Fitting an antibody to a bacterial acid protease

The target is an acid protease from Flavobacteriales, possibly one domain of a larger protein. The binding site spans loops, strands and helices, mixing charged and polar groups with hydrophobic patches.

Target sequence: MSLSIYEQDPFIIKCSILKTKHLTCKISINGVEGLFLVDSGASNSCIEIESEKKFKLDKYKKSYSASGAAKEKFDVLKSKKVEISHEKIVVEKLNFLLIDMKPINTAINESESIIVDGILGADFLVKKKVVLDYKKLTMTF

The binder is an antibody Fv, which starts as: VH: EVQLVESGGGLVQPGGSLRLSCAASGFTIFNFSIHWVRQAPGKGLEWVASIYEFEGMKYYADSVKGRFTISADTSKNTAYLQMNSLRAEDTAVYYCAREDLLSLGYWGQGTLVTVSS VL: DIQMTQSPSSLSASVGDRVTITCRASQRVDDDYLVAWYQQKPGKAPKLLIYSDDRLHSGVPSRFSGSRSGTDFTLTISSLQPEDFATYYCQQYDVVAQFTFGQGTKVEIK

The two are predicted to dock like this:
Amino acid sequence: MSLSIYEQDPFIIKCSILKTKHLTCKISINGVEGLFLVDSGASNSCIEIESEKKFKLDKYKKSYSASGAAKEKFDVLKSKKVEISHEKIVVEKLNFLLIDMKPINTAINESESIIVDGILGADFLVKKKVVLDYKKLTMTF
Amino acid sequence: EVQLVESGGGLVQPGGSLRLSCAASGFTIFNFSIHWVRQAPGKGLEWVASIYEFEGMKYYADSVKGRFTISADTSKNTAYLQMNSLRAEDTAVYYCAREDLLSLGYWGQGTLVTVSS
Amino acid sequence: DIQMTQSPSSLSASVGDRVTITCRASQRVDDDYLVAWYQQKPGKAPKLLIYSDDRLHSGVPSRFSGSRSGTDFTLTISSLQPEDFATYYCQQYDVVAQFTFGQGTKVEIK
């Protein structure tokens, strides 16, 4: 049998679990470490709009109409492709929506003493074929 | 068992209003994106709107922006579609569905909305 | 806006036939398009068959498969069964939580 398929070893990221049962993990965006909520229910991965400078984000000029709990309608911007890395190893490039994370962080802070910088959503999880292990608290791909 | 049940469809005149409900069971709607998809008689599927309560975000198709409002009541585990300024082209079966991994894995049975004078 | 064009719009086939349906996206902004496939029978809600281009939804028979080549996405039924006569839709996820469906392909008994 002649196999030319080169399989890569799985990449493993340690996570923590919140009282809400959501996983969080540390990843770097353009080389800057942040804390991210892992949420398969979120269609798009997101970053806090006020962290644009922190993560060295660039964005498209086109805006998208959305509405949130605090605002009837507002515009959402999309970042250009950014590098996601863990322990200095680039694992993917992804576009992020820039949103106001304050409502989510407020809800989390009522039971936790942490602030998340964004969300890794279904777009990342599907693209990387991620397996979430709630016993080991890992994200594997 | 995950189930979604739509209700509130009916006959309405152009310019009128109607509110659809999507009662969910077997999961908590707060933790999932809930979508409305419609299908005009003899036509294909058209995405309408979505809501994800955990993020507090709502999205709308261009064809319904400004006329339709999606909402949810977590205490009743129910999503809603408020449809105002209805037009003949809004005539369709309206489905609600739950999103999993960028696709719609669970659908209700649909409720018919007819906009006719 | 990304539009999804399915071909053919309809086809006739016999039990046991291999059936191929193609869905093409109208424009590319990034290479991150992900496509799902749905089956719908008259008077029923759609059912998810394939997600993420090529992954079978739970309970879907292995005769269904999906693939992509550039902006062309393909649903294949390797050996058509009597219960597979239905209308099939592709669906693409737009980056900003917006879904787009193809116009449908009706598979009929020959």

All structures and outcomes here come from computation rather than measurement. Binder residues carry H: or L: for the heavy or light chain and are numbered sequentially along each chain. Target residues have no prefix.

The first variant changes H:Lys58 to Ala in CDR-H2 and L:Val96 to Pro in CDR-L3. With these edits, the binder is predicted to bind more tightly. H:Ala58 keeps the backbone hydrogen bond to Ser67, and L:Pro96 rests against Tyr64 and Leu97 as the valine does, so the contacts do not explain the gain. Both edits carry forward.

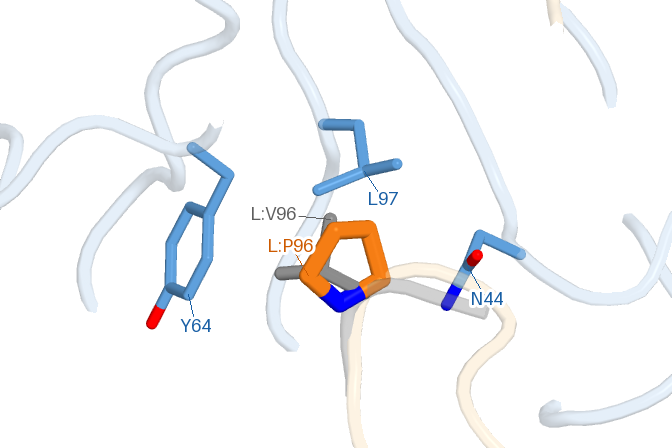
L:Val96 to Pro beside Asn44, Tyr64 and Leu97, with the old side chain gray, the new one orange and target residues blue. Each close-up shows one of several predicted models, with close polar atoms joined by dashes; the text follows the consensus of the predictions, so the two can differ.

The variant with H:Ala58 to Val and L:Pro96 to Val is predicted to bind less favorably than the best design so far. H:Val58 keeps its bond to Ser67 and adds packing there, but L:Val96 loses Leu97. Undoing the rigid proline may be the cost, though neither edit is tested alone. Both are dropped.

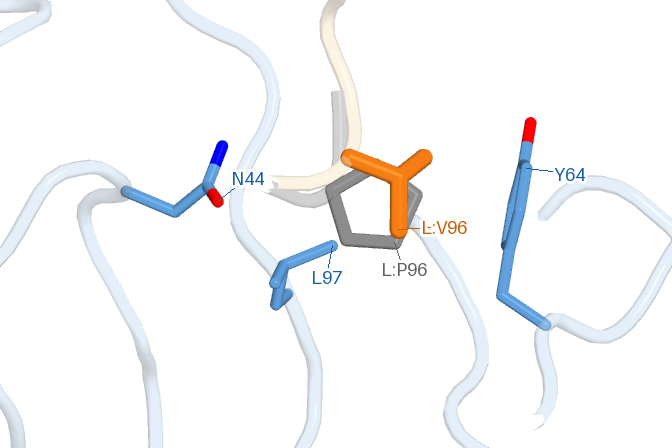
L:Pro96 to Val, with Asn44, Tyr64 and Leu97.

Pairing H:Ala58 to Thr with H:Leu102 to Pro, in CDR-H3, gives a far lower estimated affinity. No reliable bound arrangement emerges, so the new contacts are unknown. The leucine lies against Ser43 and Ala122, and proline could remove that packing or distort the loop. Neither edit is kept.

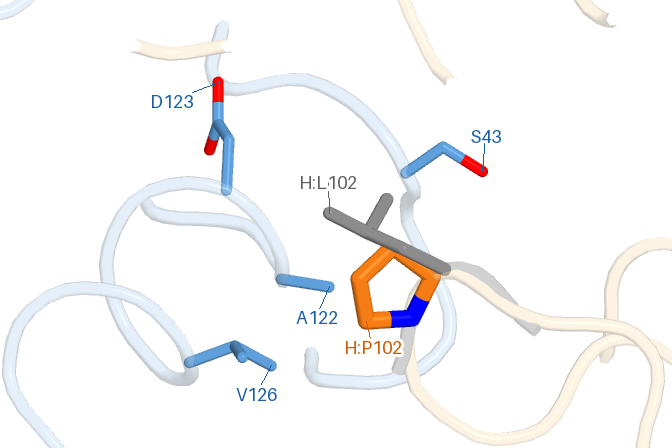
H:Leu102 to Pro, with Ser43, Ala122, Asp123 and Val126.

Changing H:Tyr52 to Asn and H:Met57 to Gln, both in CDR-H2, is a large predicted step backward. The tyrosine hydrogen-bonds to Asp39 and covers Asp39, Gly41 and Ala42, whereas asparagine only bonds to the Gly41 backbone. Glutamine merely grazes Phe74, where methionine packs. Both polar replacements probably give up useful buried surface, and both are discarded.

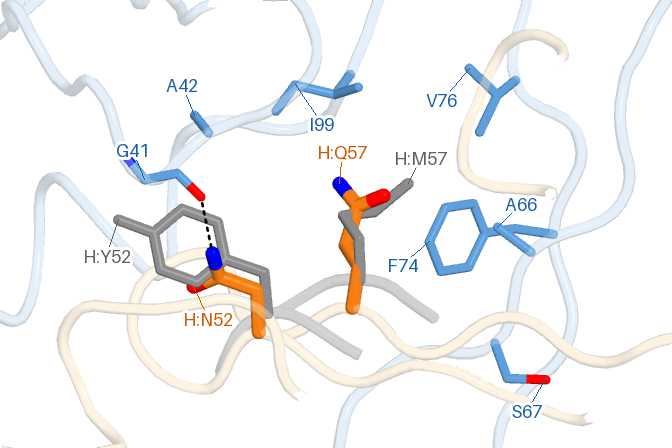
H:Met57 to Gln and H:Tyr52 to Asn, with Gly41, Ala42, Ser67, Phe74 and Ile99.

With H:Leu102 to Val and L:Pro96 to Glu, the binder is expected to bind far less tightly. H:Val102 still meets Ser43 and Ala122. L:Glu96 gains a salt bridge to Lys62 but leaves Leu97, and neighboring L:Ala97 loses its backbone bond to Asn44. A charge may sit poorly on this largely hydrophobic patch. The variant is set aside.

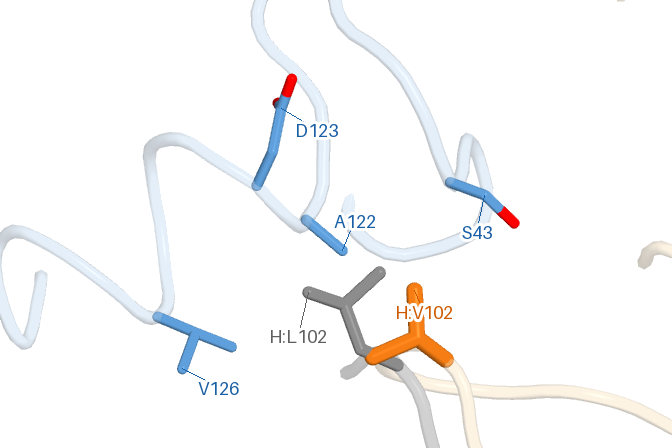
H:Leu102 to Val, with Ser43, Ala122, Asp123 and Val126.

In the modelled complex, a variant with L:Ser52 to Leu in CDR-L2 and L:Val95 to Gln in CDR-L3 binds about as favorably as the best design so far. The leucine settles onto Val126, which serine only brushes. The glutamine keeps valine's contacts with Lys78 and Leu97 and adds hydrogen bonds to Asn44 and Asp123. Those bonds may only repay the cost of shedding water. Neither edit is adopted.

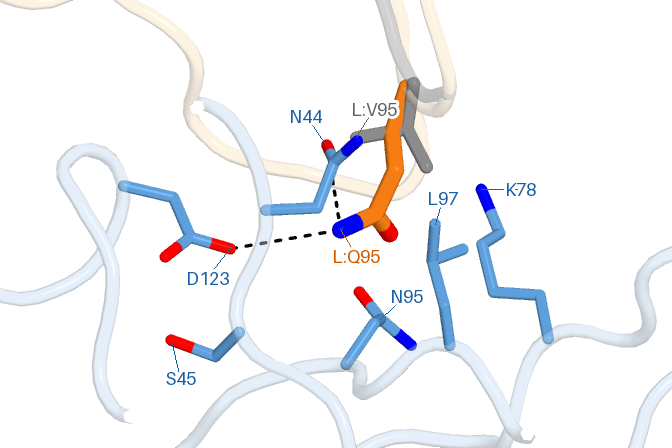
L:Val95 to Gln, with Asn44, Lys78, Leu97 and Asp123.

For H:Phe54 to Leu in CDR-H2 and L:Arg55 to Gln in CDR-L2, estimated affinity is close to that of the best design so far. Leucine only skims His22, Leu37 and Ile104, where the ring packs, while glutamine removes a positive charge near Lys129. Lost packing and relieved repulsion may cancel. The design stays as it is.

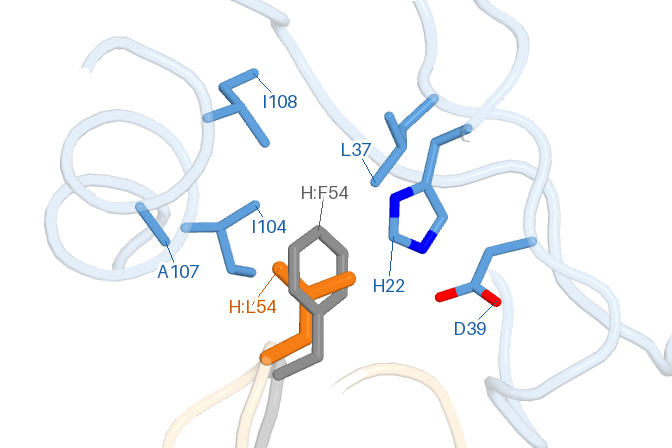
H:Phe54 to Leu, with His22, Leu37, Ile104, Ala107 and Ile108.

Combining H:Tyr52 to Leu with H:Tyr59 to Met, also in CDR-H2, is a computed regression. H:Met59 preserves the contact with Ala66, but H:Leu52 retains only Ala42, giving up Gly41 and the hydrogen bond to Asp39. That makes the leucine the likelier cause. Both tyrosines stay.

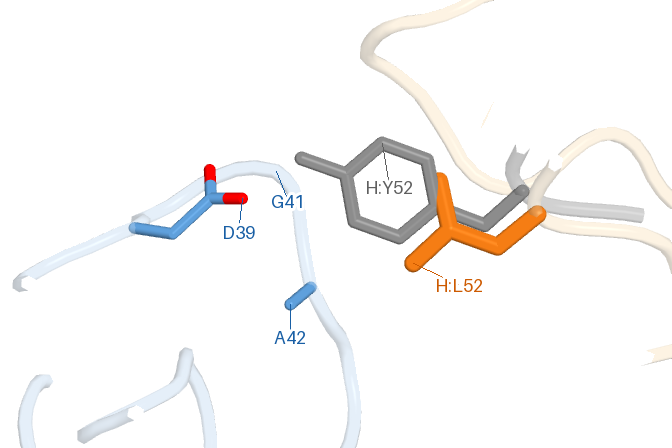
H:Tyr52 to Leu, with Asp39, Gly41 and Ala42.

With H:Ser33 to Asp in CDR-H1 and H:Leu102 to Ser, predicted binding is weaker. The aspartate trades a hydrogen bond to the Gly41 backbone for bonds to Ser43, while the small H:Ser102 cannot match leucine's packing against Ser43 and Ala122. The new polar contacts seem not to cover that loss, and the edits are dropped.

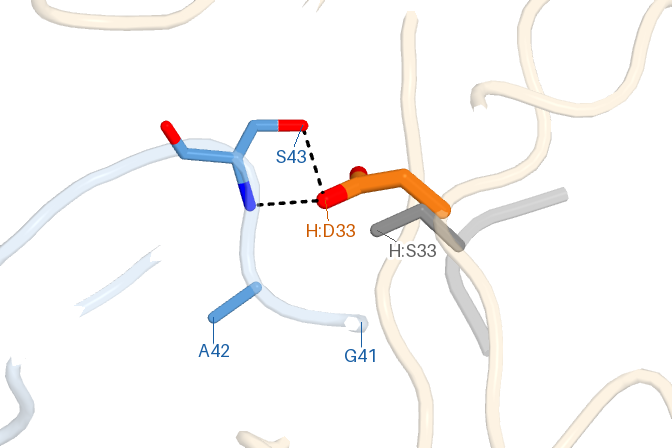
H:Ser33 to Asp, with Gly41, Ala42 and Ser43.

The variant with H:Phe54 to Leu and L:Pro96 to Ser is computed to bind far less favorably. H:Leu54 holds His22 but loses Leu37 and Ile104, and L:Ser96 holds Tyr64 but loses Leu97. The same leucine is tolerated alongside L:Gln55, so suspicion falls on the missing proline, although that glutamine could mask the leucine's cost. Neither edit carries forward.

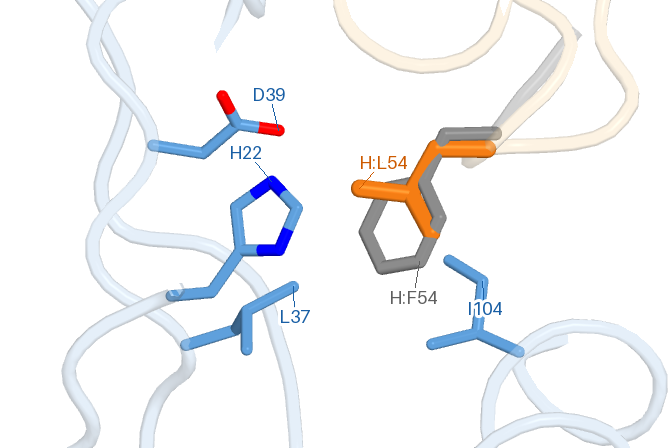
H:Phe54 to Leu, with His22, Leu37, Asp39 and Ile104.

For L:Val95 to Phe and L:Gln98 to Thr, both in CDR-L3, estimated affinity is higher than that of the best design so far. The phenylalanine keeps Lys78 and Leu97 and extends to Asn44 and Tyr64. The backbone bond to Asn44 shifts from L:Ala97 to L:Pro96, which leaves Leu97. Neither L:Gln98 nor L:Thr98 steadily touches the target, so the broader ring is the plausible contributor, though threonine could act indirectly. Both edits are kept.

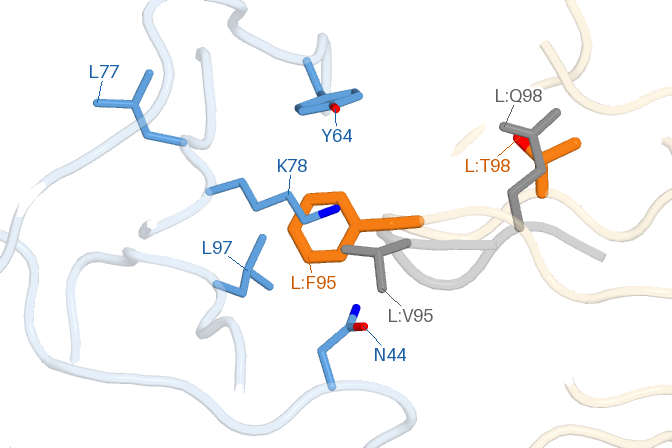
L:Val95 to Phe and L:Gln98 to Thr, with Asn44, Tyr64, Lys78 and Leu97.

Changing H:Tyr52 to His and, in CDR-L1, L:Asp30 to Gly is a predicted setback. Histidine touches Ala42 and bonds to the Gly41 backbone, but the bond to Asp39 disappears. The glycine removes only glancing contacts with Lys81 and Asn95, so losing the tyrosine probably matters more. The pair is discarded.

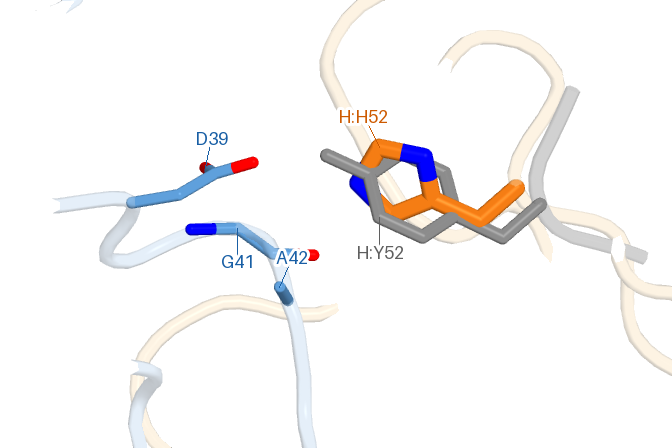
H:Tyr52 to His, with Asp39, Gly41 and Ala42.

With H:Ser33 to Thr and, in CDR-H2, H:Gly56 to Ala, the binder is predicted to bind more tightly. Both old residues make only faint contact in the design being edited. H:Thr33 hydrogen-bonds to the Gly41 backbone, and H:Ala56 forms a backbone bond with Ala69 while leaning on Pro103. The starting design has equivalent bonds, so the added methyl groups may steady them. Both edits carry forward.

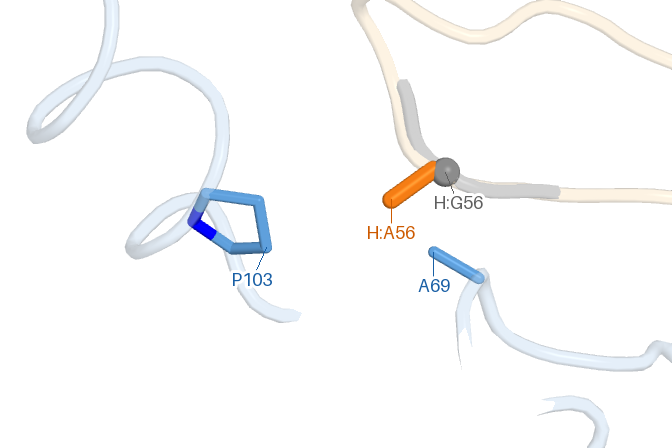
H:Gly56 to Ala, with Ala69 and Pro103.

The variant with H:Tyr52 to Phe and L:Phe95 to Tyr is expected to bind less favorably than the best design so far. L:Tyr95 meets the same residues as the phenylalanine it replaces. H:Phe52 still covers Gly41 and Ala42 but has no hydroxyl to offer Asp39, suggesting that a ring alone is insufficient there. Neither edit is kept.

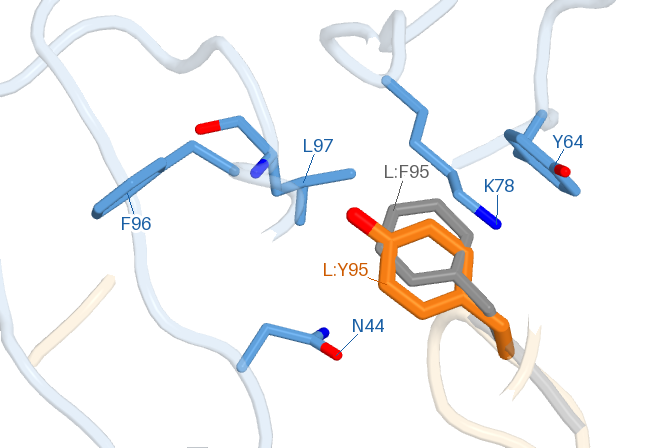
L:Phe95 to Tyr, with Asn44, Tyr64, Lys78 and Leu97.

For H:Glu55 to Met in CDR-H2 and L:Phe95 to Thr, estimated affinity is about unchanged. Methionine lies against Ile104 and Ile119 as glutamate does. Threonine exchanges the ring's packing for a hydrogen bond to Asn44, and L:Pro96 regains Leu97. A nonpolar partner for the isoleucines might offset the lost ring, but the effects cannot be separated. These edits are not adopted.

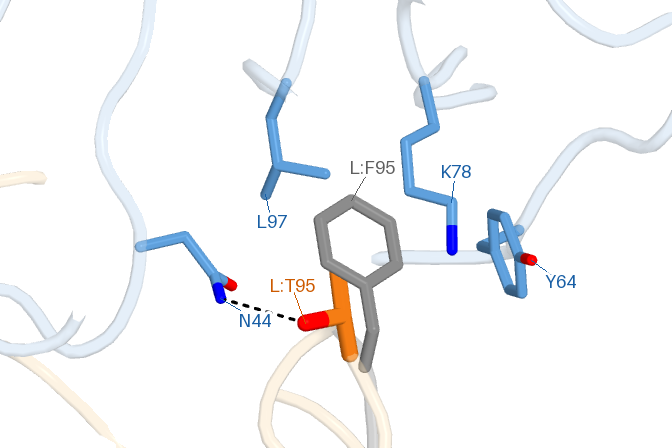
L:Phe95 to Thr, with Asn44, Tyr64, Lys78 and Leu97.

The best design overall combines H:Ser33 to Thr, H:Gly56 to Ala, H:Lys58 to Ala, L:Val95 to Phe, L:Val96 to Pro and L:Gln98 to Thr. It is predicted to bind far better than the start, with a confidently modelled interface.

Final sequence: VH: EVQLVESGGGLVQPGGSLRLSCAASGFTIFNFTIHWVRQAPGKGLEWVASIYEFEAMAYYADSVKGRFTISADTSKNTAYLQMNSLRAEDTAVYYCAREDLLSLGYWGQGTLVTVSS VL: DIQMTQSPSSLSASVGDRVTITCRASQRVDDDYLVAWYQQKPGKAPKLLIYSDDRLHSGVPSRFSGSRSGTDFTLTISSLQPEDFATYYCQQYDFPATFTFGQGTKVEIK

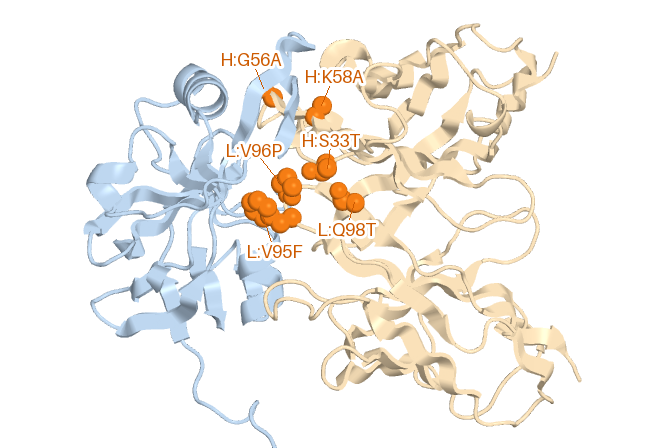
The whole final complex, with the target pale blue, the binder pale orange and side chains that differ from the start as orange spheres.

The predictions favor a binder that grips the target loop from Asp39 to Asn44 and packs the surfaces around it. H:Tyr52 supplies a ring and a hydroxyl for Asp39, while H:Thr33, H:Glu99 and L:Tyr93 hydrogen-bond to Gly41, Ser43 and Asn44. Nonpolar side chains suit the surroundings: H:Leu102 near Ala122, H:Phe54 near Leu37 and Ile104, and L:Phe95 and the rigid L:Pro96 on Tyr64. Small alanines at H:56 and H:58 accommodate backbone bonds to Ala69 and Ser67.

Positions H:54 and L:95 tolerate some change, depending on the accompanying edit. Every variant replacing H:Tyr52, H:Leu102 or L:Pro96 is predicted to bind worse, although each also carries another edit. The predictions therefore favor keeping those residues and avoiding smaller or more polar substitutes, even ones that offer a new hydrogen bond or salt bridge.